The target is the large ribosomal RNA subunit accumulation protein YceD, from Gammaproteobacteria.

Target sequence: MQKVKLPVEIDPFKTAKRKLDYEGFLEIKRLPRFSDATLKVNSDVDVWLRFGTDPQGLVVVQGKALTEVELECQRCSETFSYAINVEFTYSPVCDESQVEELPEDYEPLQLNEDNYFLVAELIEDELLLALPIIPKHSLEDCKVQQNEQVFGEIDVVEEESKPNPFAVLQSLKKKD

Starting binder sequence: RRKARLAIAISMRKLRRIRKKFTEALEELIEEFEEGEIDEEELIEELQLILKKQEKFIQQIIEAKEARREKRKK

The predicted pose of the binder on its target:
């Protein structure tokens, strides 16, 4: 199947009835929240979506998204590449009781009045969840580790583990 | 209204998922400290970042809810 741009909206009920799959991509410009959460998105997001019905009769949207981003390492401030490969399962819900009844690993999918969902919105939410809370290199690649000989305490303001000079000047406890 | 209750239920399920992600980040951070991979100063800095990101996420949910109310008036 040839990769194409994913549609803006999909009706999951009609698509599941036809058992259709989508294999395509989303341009970075359709993902402003995700783009703003990274230094750079290196490639358009590859997306696979499969529509069907599970053994319990629930309509499901099974999906996968792949991309690569540049993040700033929290430890050394250097830029590094981070690969994202997420899989997810959504099922349409019409009321709050249906949300509570969903299997734990299914996510509720809210549809508009015409029974469509916004494809980019769904994918963007999943990509945002895939970003690390604290982005860091492996320790082997991190510049901070590569630069550590002795923490650089050689110039550590020379407090030299002795009491700070002002503690000694605490002899001024009485100031004149 | 039924649409509002549905939206809240969906948001609550998403919040539980996000809470799990923050809990895992905290647990990993604590392990790094206990194993000596980071020091006390690094621990505090990363804890502050985790809390700040959590606060920002909660605020975004509040703002999105308020924006939906304003659209219905307009």
């Amino acid at each position: 199947m040839q990769k194409v741009k994913l549609p803006v909206e999909i009706d999951p009920f009609k698509t599941a009835k036809r058992k259709l799959d989508y294999e395509g991509f989303l341009e970075i410009k359709r993902l402003p929240r995700f783009s703003d959460a990274t230094l750079k998105v290196n490639s358009d997001v590859d997306v696979w979506l499969r529509f069907g019905t599970d053994p319990q009769g629930l309509v499901v949207v099974q999906g996968k998204a792949l991309t690569e981003v540049e993040l700033e390492c929290q430890r050394c401030s250097e830029t590094f590449s981070y690969a994202i490969n997420v899989e997810f399962t959504y099922s349409p819900v019409c009321d709050e009781s249906q949300v509570e009844e969903l299997p734990e690993d299914y996510e509720p999918l809210q549809l508009n009045e015409d029974n469509y969902f916004l494809v980019a919105e769904l994918i963007e939410d999943e990509l945002l969840l895939a970003l690390p809370i604290i982005p860091k290199h492996s320790l082997e690649d991190c510049k901070v580790q590569q630069n550590e000989q002795v923490f650089g305490e050689i110039d550590v303001v020379e407090e030299e583990s002795k009491p700070n000079p002002f503690a000694v000047l605490q002899s001024l406890k009485k100031k004149d | 209204r039924r649409k509002a209750r549905l939206a809240i239920a969906i948001s609550m399920r998403k919040l539980r998922r996000i809470r799990k992600k923050f809990t895992e980040a905290l647990e990993e951070l604590i392990e790094e400290f206990e194993e000596g991979e980071i020091d006390e100063e690094e621990l505090i800095e990363e804890l502050q970042l985790i809390l700040k990101k959590q606060e920002k996420f909660i605020q975004q949910i509040i703002e999105a809810k308020e924006a939906r109310r304003e659209k219905r008036k307009k």

All structures and binding outcomes here are computed predictions, not measurements.

What does p.Ala7Phe + p.Arg13Glu + p.Glu46Asp + p.Lys53Asn do to the starting binder? Its Arg13 hydrogen-bonds to the target backbone at Val99, Leu102, Pro103 and Tyr106, Glu46 contacts target Ile134 and Lys136, Lys53 bonds to the backbone of target Ile133, and Ala7 is free. The step is predicted to be harmless, and the parent, the best design so far, stays. Glu13 loses those bonds, but Asn53 keeps its own and Asp46 pairs with target Arg75, perhaps compensating.

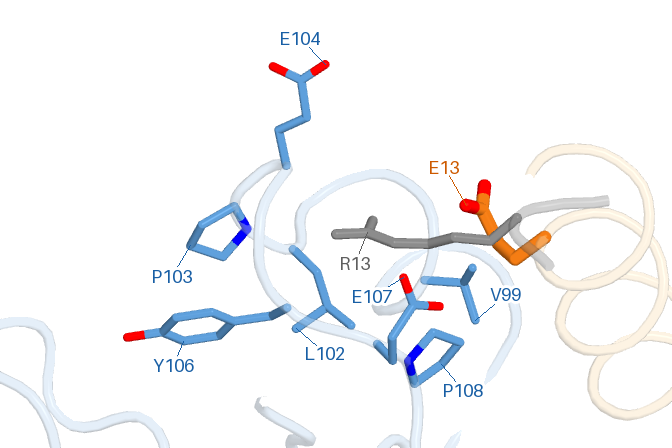
Binder p.Arg13Glu near target Val99, Leu102 and Pro108, with the old side chain gray, the new one orange and target residues blue. The close-ups each come from a single predicted structure, whose polar contacts are dashed; some don't hold up in repeat predictions, and the text doesn't count them.

How does p.Leu6Tyr + p.Ala9Arg + p.Arg13Tyr + p.Glu37Phe fare? Besides Arg13's bonds, this involves Leu6 against target Val93, Cys94 and Asp95, Ala9 against target Glu96 and Val99, and Glu37 against target Leu139. The modelled interaction gets weaker, so the parent stays. Arg9 pairs with target Glu96, but Tyr6 loses its foothold and Tyr13 makes no backbone bonds. Since losing those bonds was tolerated before, position 6 is a plausible culprit.

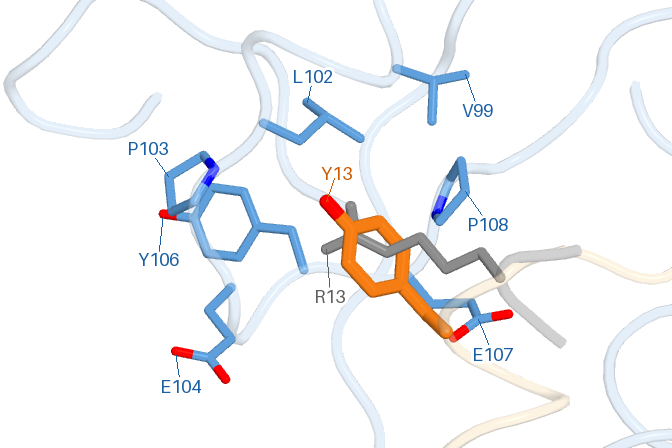
Binder p.Arg13Tyr near target Tyr106, Glu107 and Pro108.

What about p.Ala7Asp + p.Lys21Met? Ala7 has no partner, while Lys21 bonds to the backbone of target Leu129 and Leu131 and rests against Leu129 and Ile133. The pair is predicted to be harmless and is not kept. Asp7 bonds to target Gln110, and Met21 preserves the nonpolar contacts, suggesting that lysine's carbon chain does useful work here.

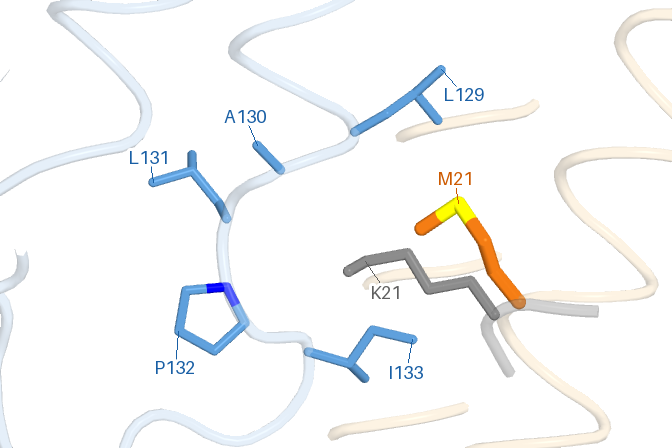
Binder p.Lys21Met near target Leu129, Leu131 and Ile133.

What follows from p.Lys21Glu + p.Glu32Ile? Lys21 holds the same target backbone, and Glu32 forms a salt bridge with target Lys136. The step is predicted to be very harmful and is dropped. No reliable bound arrangement emerges, so contacts cannot explain it, though a carboxylate would be a poor neighbour for the backbone oxygens that suit lysine.

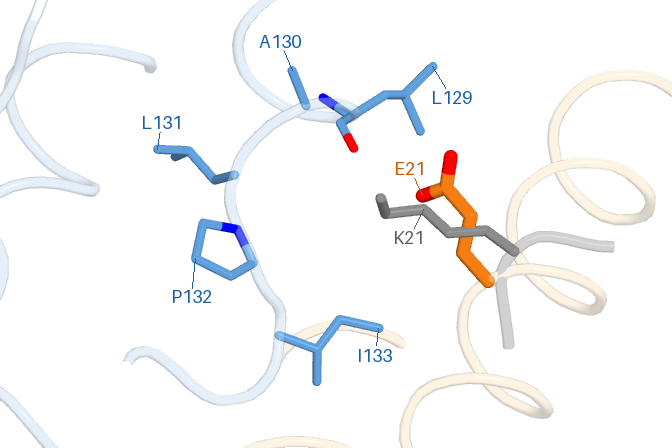
Binder p.Lys21Glu near target Leu129, Leu131 and Ile133.

And p.Ala9Glu + p.Phe22His + p.Glu32Leu + p.Lys53Gln? Ala9 meets target Glu96 and Val99, Phe22 and Lys53 meet target Ile133, and Glu32 pairs with target Lys136. The modelled interaction gets much weaker, and the parent stands. The binder moves, Glu9 sits near the like charge of target Glu100, Leu32 cannot form a salt bridge, and Gln53 loses the backbone bond. Each could contribute.

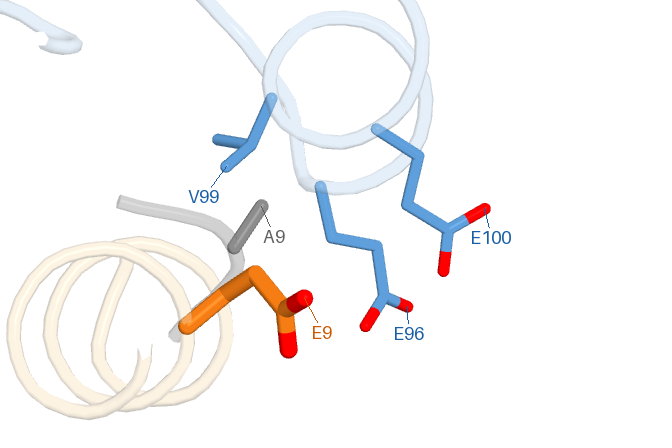
Binder p.Ala9Glu near target Glu96, Val99 and Glu100.

What comes of p.Leu51Glu + p.Phe57Leu? Neither original residue, both on the binder's second helix, keeps contact with the target. The step is predicted to be helpful and becomes the parent. Glu51 stays free, but Leu57 meets target Leu128. In the adjusted pose, binder Lys14 trades target Asp125 for Tyr90 and Glu107, and binder Gln60 bonds to target Arg33. Leucine may let the helix seat better, though neither mutation is tested alone.

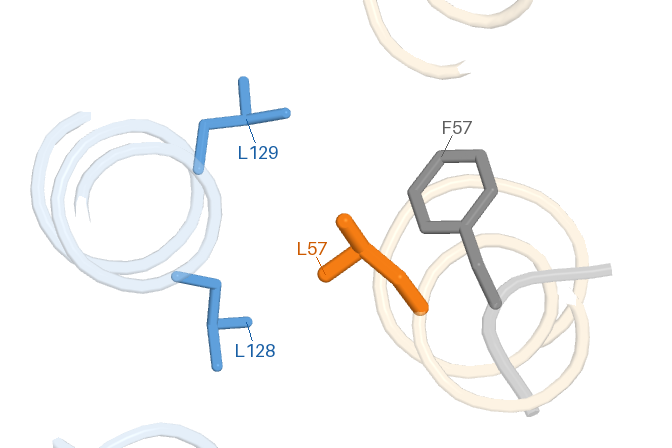
Binder p.Phe57Leu near target Leu128 and Leu129, with the old binder overlaid on the new pose.

How does this parent take p.Leu6Phe + p.Ile10Gln + p.Ile50Gly + p.Ile61His? Leu6 covers target residues 93 to 95, Ile10 meets target Val93, Pro108 and Gln110, Ile50 meets target Ile134, and Ile61 covers target Asp125, Leu128 and Leu129. The prediction is very harmful, so none is kept. Phe6 reaches further, but the binder shifts, His61 disengages and Gly50 only grazes the target. Lost nonpolar packing, and glycine's tendency to loosen helices, are likely causes.

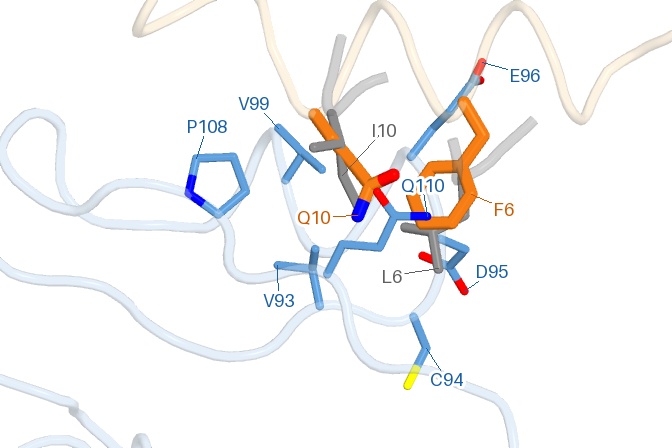
Binder p.Leu6Phe + p.Ile10Gln near target Val93, Asp95, Val99 and Pro108.

What does p.Ile18Glu + p.Glu46Gln + p.Lys53Arg + p.Ile61Val bring? Ile18 brushes target Leu129, Glu46 and Lys53 hold the target's 133 to 136 loop, and Ile61 covers target Leu128 and its neighbours. The modelled interaction gets far weaker, leaving the parent in place. Gln46 and Arg53 still hydrogen-bond to the loop, but Val61 loses contact and binder Leu57 leaves target Leu128 as the pose changes. Valine may be too short, and Glu18 also puts a charge against target Leu129.

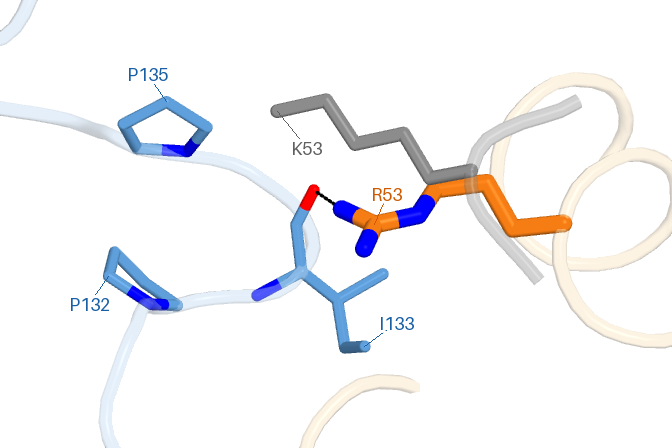
Binder p.Lys53Arg near target Pro132, Ile133 and Pro135.

What happens with p.Ile44Leu + p.Leu47Phe? Neither old residue has a lasting target partner. The pair is predicted to be harmful and is discarded. The new residues have no partners either, yet the binder shifts, and its Leu6 and Ile10 leave target Val93. Altered packing between the binder's helices could be responsible, but the contacts do not settle it.

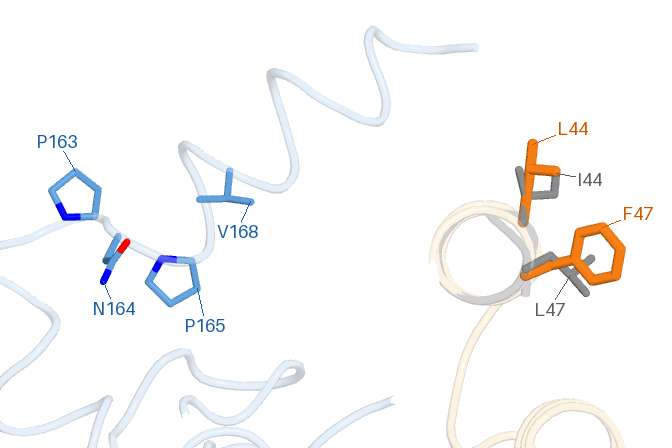
Binder p.Ile44Leu + p.Leu47Phe, shown with target Pro163, Pro165 and Val168.

Where does p.Ile10Val + p.Glu34Met + p.Asp39Gly + p.Glu46Asp lead? Ile10 touches target Val93, Pro108 and Gln110, Glu46 touches target Ile134 and Lys136, and the other two are unengaged. The modelled interaction gets stronger, and all four enter the parent. Val10 retains only Pro108, while Asp46 keeps Ile134 and engages target Gln74 and Arg75. The binder resettles, bringing its Leu6 to target Gln110 and its Ala25 to target Ile133. Shorter side chains may fit better, but Asp46 also appeared in the neutral first step, so no mutation earns sole credit.

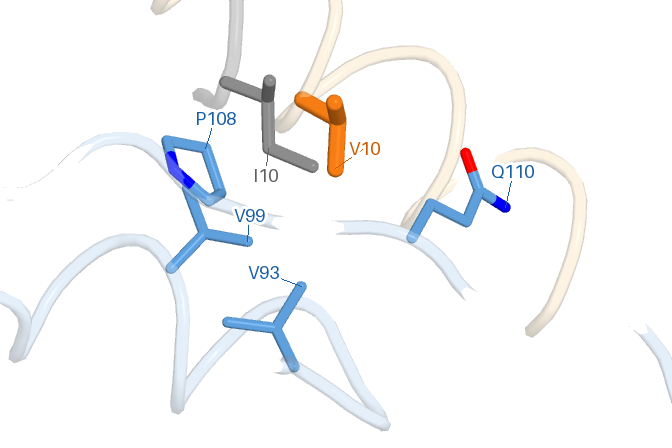
Binder p.Ile10Val near target Val93, Pro108 and Gln110.

What is the effect of p.Ala7Gly + p.Ala9Lys? Ala7 now skims target Gln110, and Ala9 lies against target Glu96 and Val99. The step is predicted to be harmless, and the parent stays. Lys9 keeps both contacts and pairs with target Glu100, but an exposed salt bridge may be worth little.

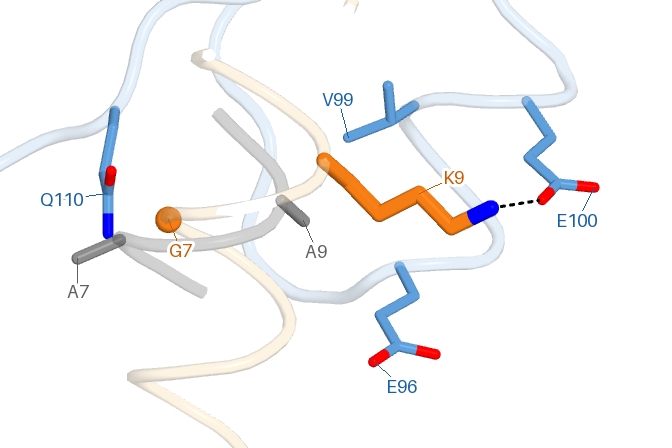
Binder p.Ala7Gly + p.Ala9Lys near target Glu96, Val99, Glu100 and Gln110.

How about p.Ala7Val + p.Ile38Ser + p.Lys56Gln + p.Lys65Thr? Ala7, Ile38 and Lys65 lightly touch target Gln110, Arg75 and Glu121 respectively, and Lys56 is free. The modelled interaction gets much weaker, and the step is dropped. Ser38 and Thr65 lose their faint contacts and binder Ile61 leaves target Leu129, too little to explain the decline. Valine and threonine might strain the helices.

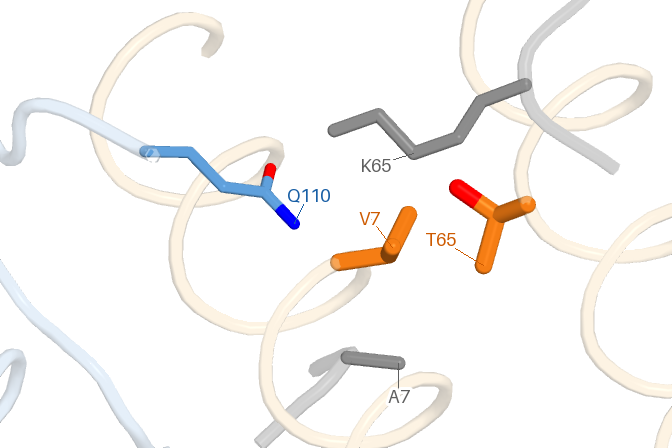
Binder p.Ala7Val + p.Lys65Thr, shown with target Gln110 and the old binder overlaid on the new pose.

What does p.Lys21Met + p.Glu32Asp + p.Arg68Lys + p.Arg72Tyr change? Lys21 holds the target backbone, Glu32 pairs with target Arg75 and Lys136, Arg68 pairs with target Glu121 near Arg33, and Arg72 brushes target Asn112 and Leu118. The set is predicted to be harmless and is not adopted. Met21 still meets target Leu129, but Asp32 and Lys68 lose their salt bridges. These seem dispensable, perhaps because binder Glu42 takes over target Lys136.

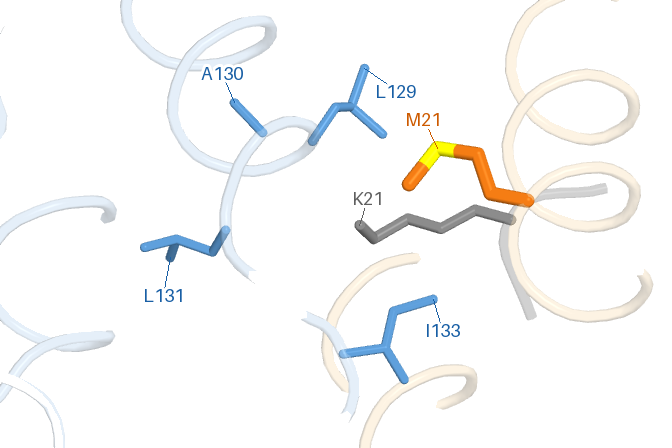
Binder p.Lys21Met near target Leu129, Leu131 and Ile133.

What results from p.Val10Gln + p.Ile18Met + p.Leu49Phe + p.Lys53Tyr? In that order, the old residues meet target Pro108, Leu129 (faintly), Gln74 and Ile133. The step is predicted to be very harmful, so the parent remains. Those contacts persist, but Tyr53 lacks the backbone bond. As the binder moves, its Lys14 loses target Glu107 and its Leu57 loses target Leu128. Added bulk may unseat the helices.

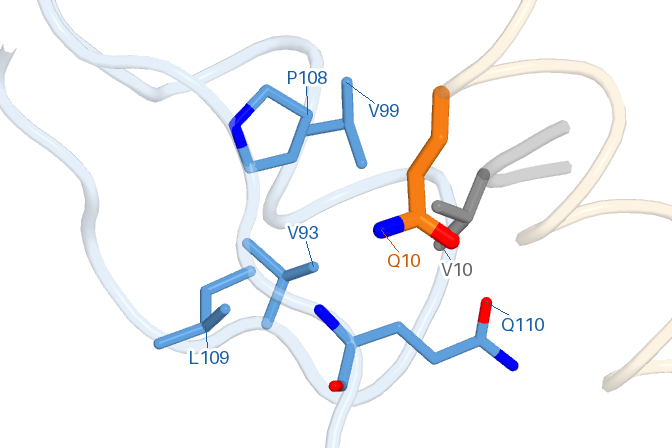
Binder p.Val10Gln near target Val93, Pro108 and Gln110.

How does p.Ala7Phe + p.Phe33Tyr turn out? Ala7 skims target Gln110, and Phe33 has no partner. The modelled interaction is about unchanged, and so is the choice of parent. Phe7 still only skims and Tyr33 stays free, probably because both lie outside the main interface.

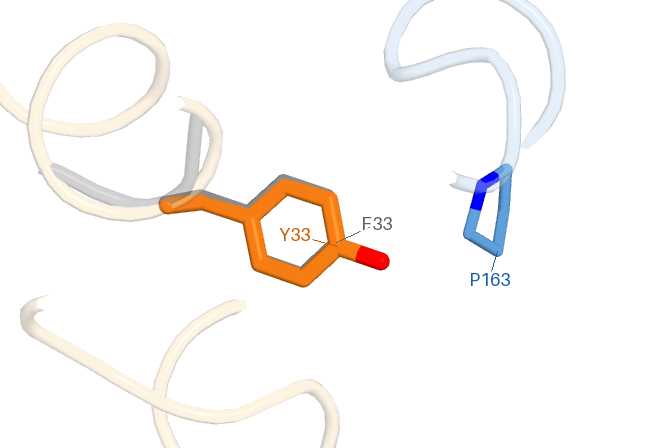
Binder p.Phe33Tyr, shown with target Pro163 and the old binder overlaid on the new pose.

What about p.Arg5Lys + p.Lys14Ser + p.Lys56Ile + p.Leu57Met? Arg5 pairs with target Glu96, Lys14 binds target Tyr90 and Glu107, Leu57 meets target Leu128, and Lys56 is free. The prediction is harmful, and none is kept. Lys5 and Met57 disengage, Ser14 makes only glancing contact, and the shift pulls binder Leu6 off target residues 93 to 95. Losing several anchors together probably explains it.

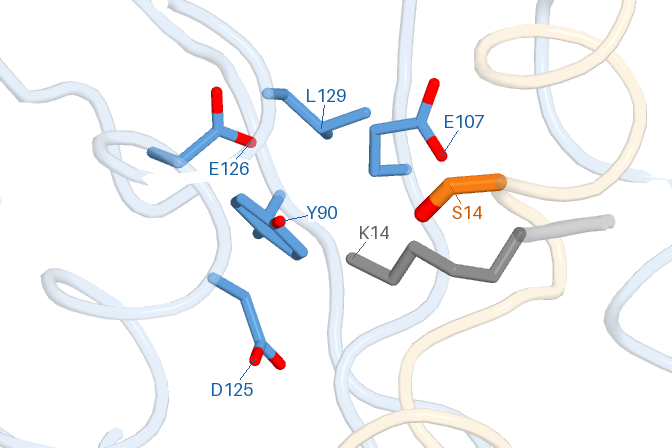
Binder p.Lys14Ser near target Tyr90, Glu107 and Leu129.

What does p.Glu40Leu + p.Leu47Tyr do? Both old residues lack stable target contacts. The pair is predicted to be harmless, and the parent stays. Leu40 reaches target Pro163 and Val168, and Tyr47 reaches target Leu169 and Leu172. This target tail may be too mobile to reward the extra packing.

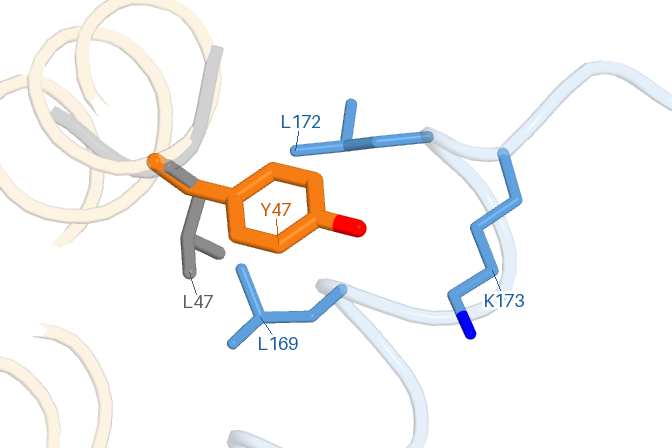
Binder p.Leu47Tyr near target Leu169 and Leu172, with the old binder overlaid on the new pose.

What comes of p.Lys14Glu + p.Arg72Tyr? Lys14 binds target Tyr90 and Glu107, while Arg72 brushes target Asn112 and Leu118. The modelled interaction gets far weaker, and the pair is dropped. Tyr72 settles against target Leu111 and Asn112, but Glu14 loses both partners and sits near target Asp125. Since Tyr72 appeared in a harmless step, charge repulsion is the likelier cause.

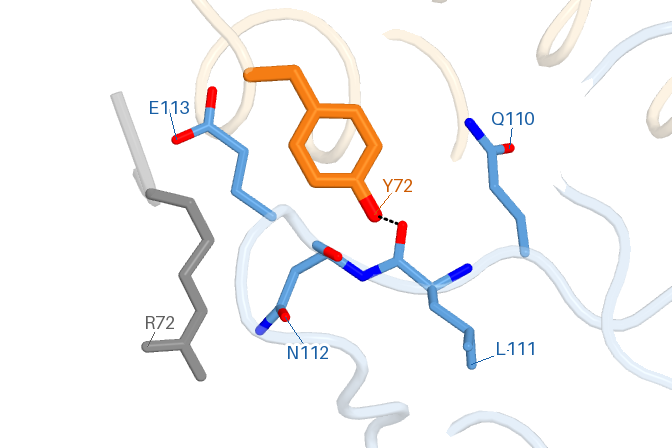
Binder p.Arg72Tyr near target Gln110, Leu111 and Asn112.

The best design carries p.Ile10Val + p.Glu34Met + p.Asp39Gly + p.Glu46Asp + p.Leu51Glu + p.Phe57Leu, and its modelled interaction is far stronger than that of the starting binder.

Final binder sequence: RRKARLAIAVSMRKLRRIRKKFTEALEELIEEFMEGEIGEEELIEDLQLIEKKQEKLIQQIIEAKEARREKRKK

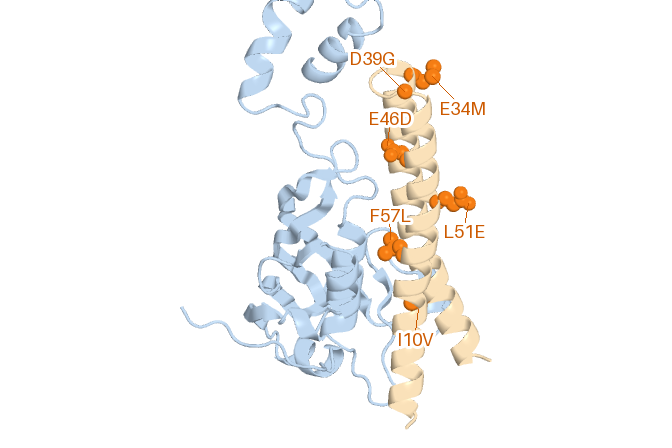
The final complex, with the target pale blue, the binder pale orange and side chains that differ from the start as orange spheres.

The predictions favor a first helix that offers positive charge to the target's acidic face, especially binder Lys14 at target Glu107, with binder Arg5 and Arg17 reaching target Glu96, Glu107 and Glu126. They also favor compact nonpolar side chains: binder Leu6 against target residues 93 to 95, Val10 against target Pro108, and Leu57 and Ile61 around target Leu128.

Along the target's 129 to 134 stretch, they favor lysine or methionine at binder position 21, nonpolar residues at 22 and 50, and a hydrogen-bond donor such as lysine at 53. Binder Asp46 suits target Gln74 and Arg75. Binder Arg13 makes many backbone bonds, yet appears replaceable.

Although most mutations were tried only in groups, the predictions argue against acids at binder positions 9, 14 and 21, glutamine at 10, aromatics at 6, nonpolar residues at 32, and valine or histidine at 61. Extra contacts with the target's tail bring no predicted gain.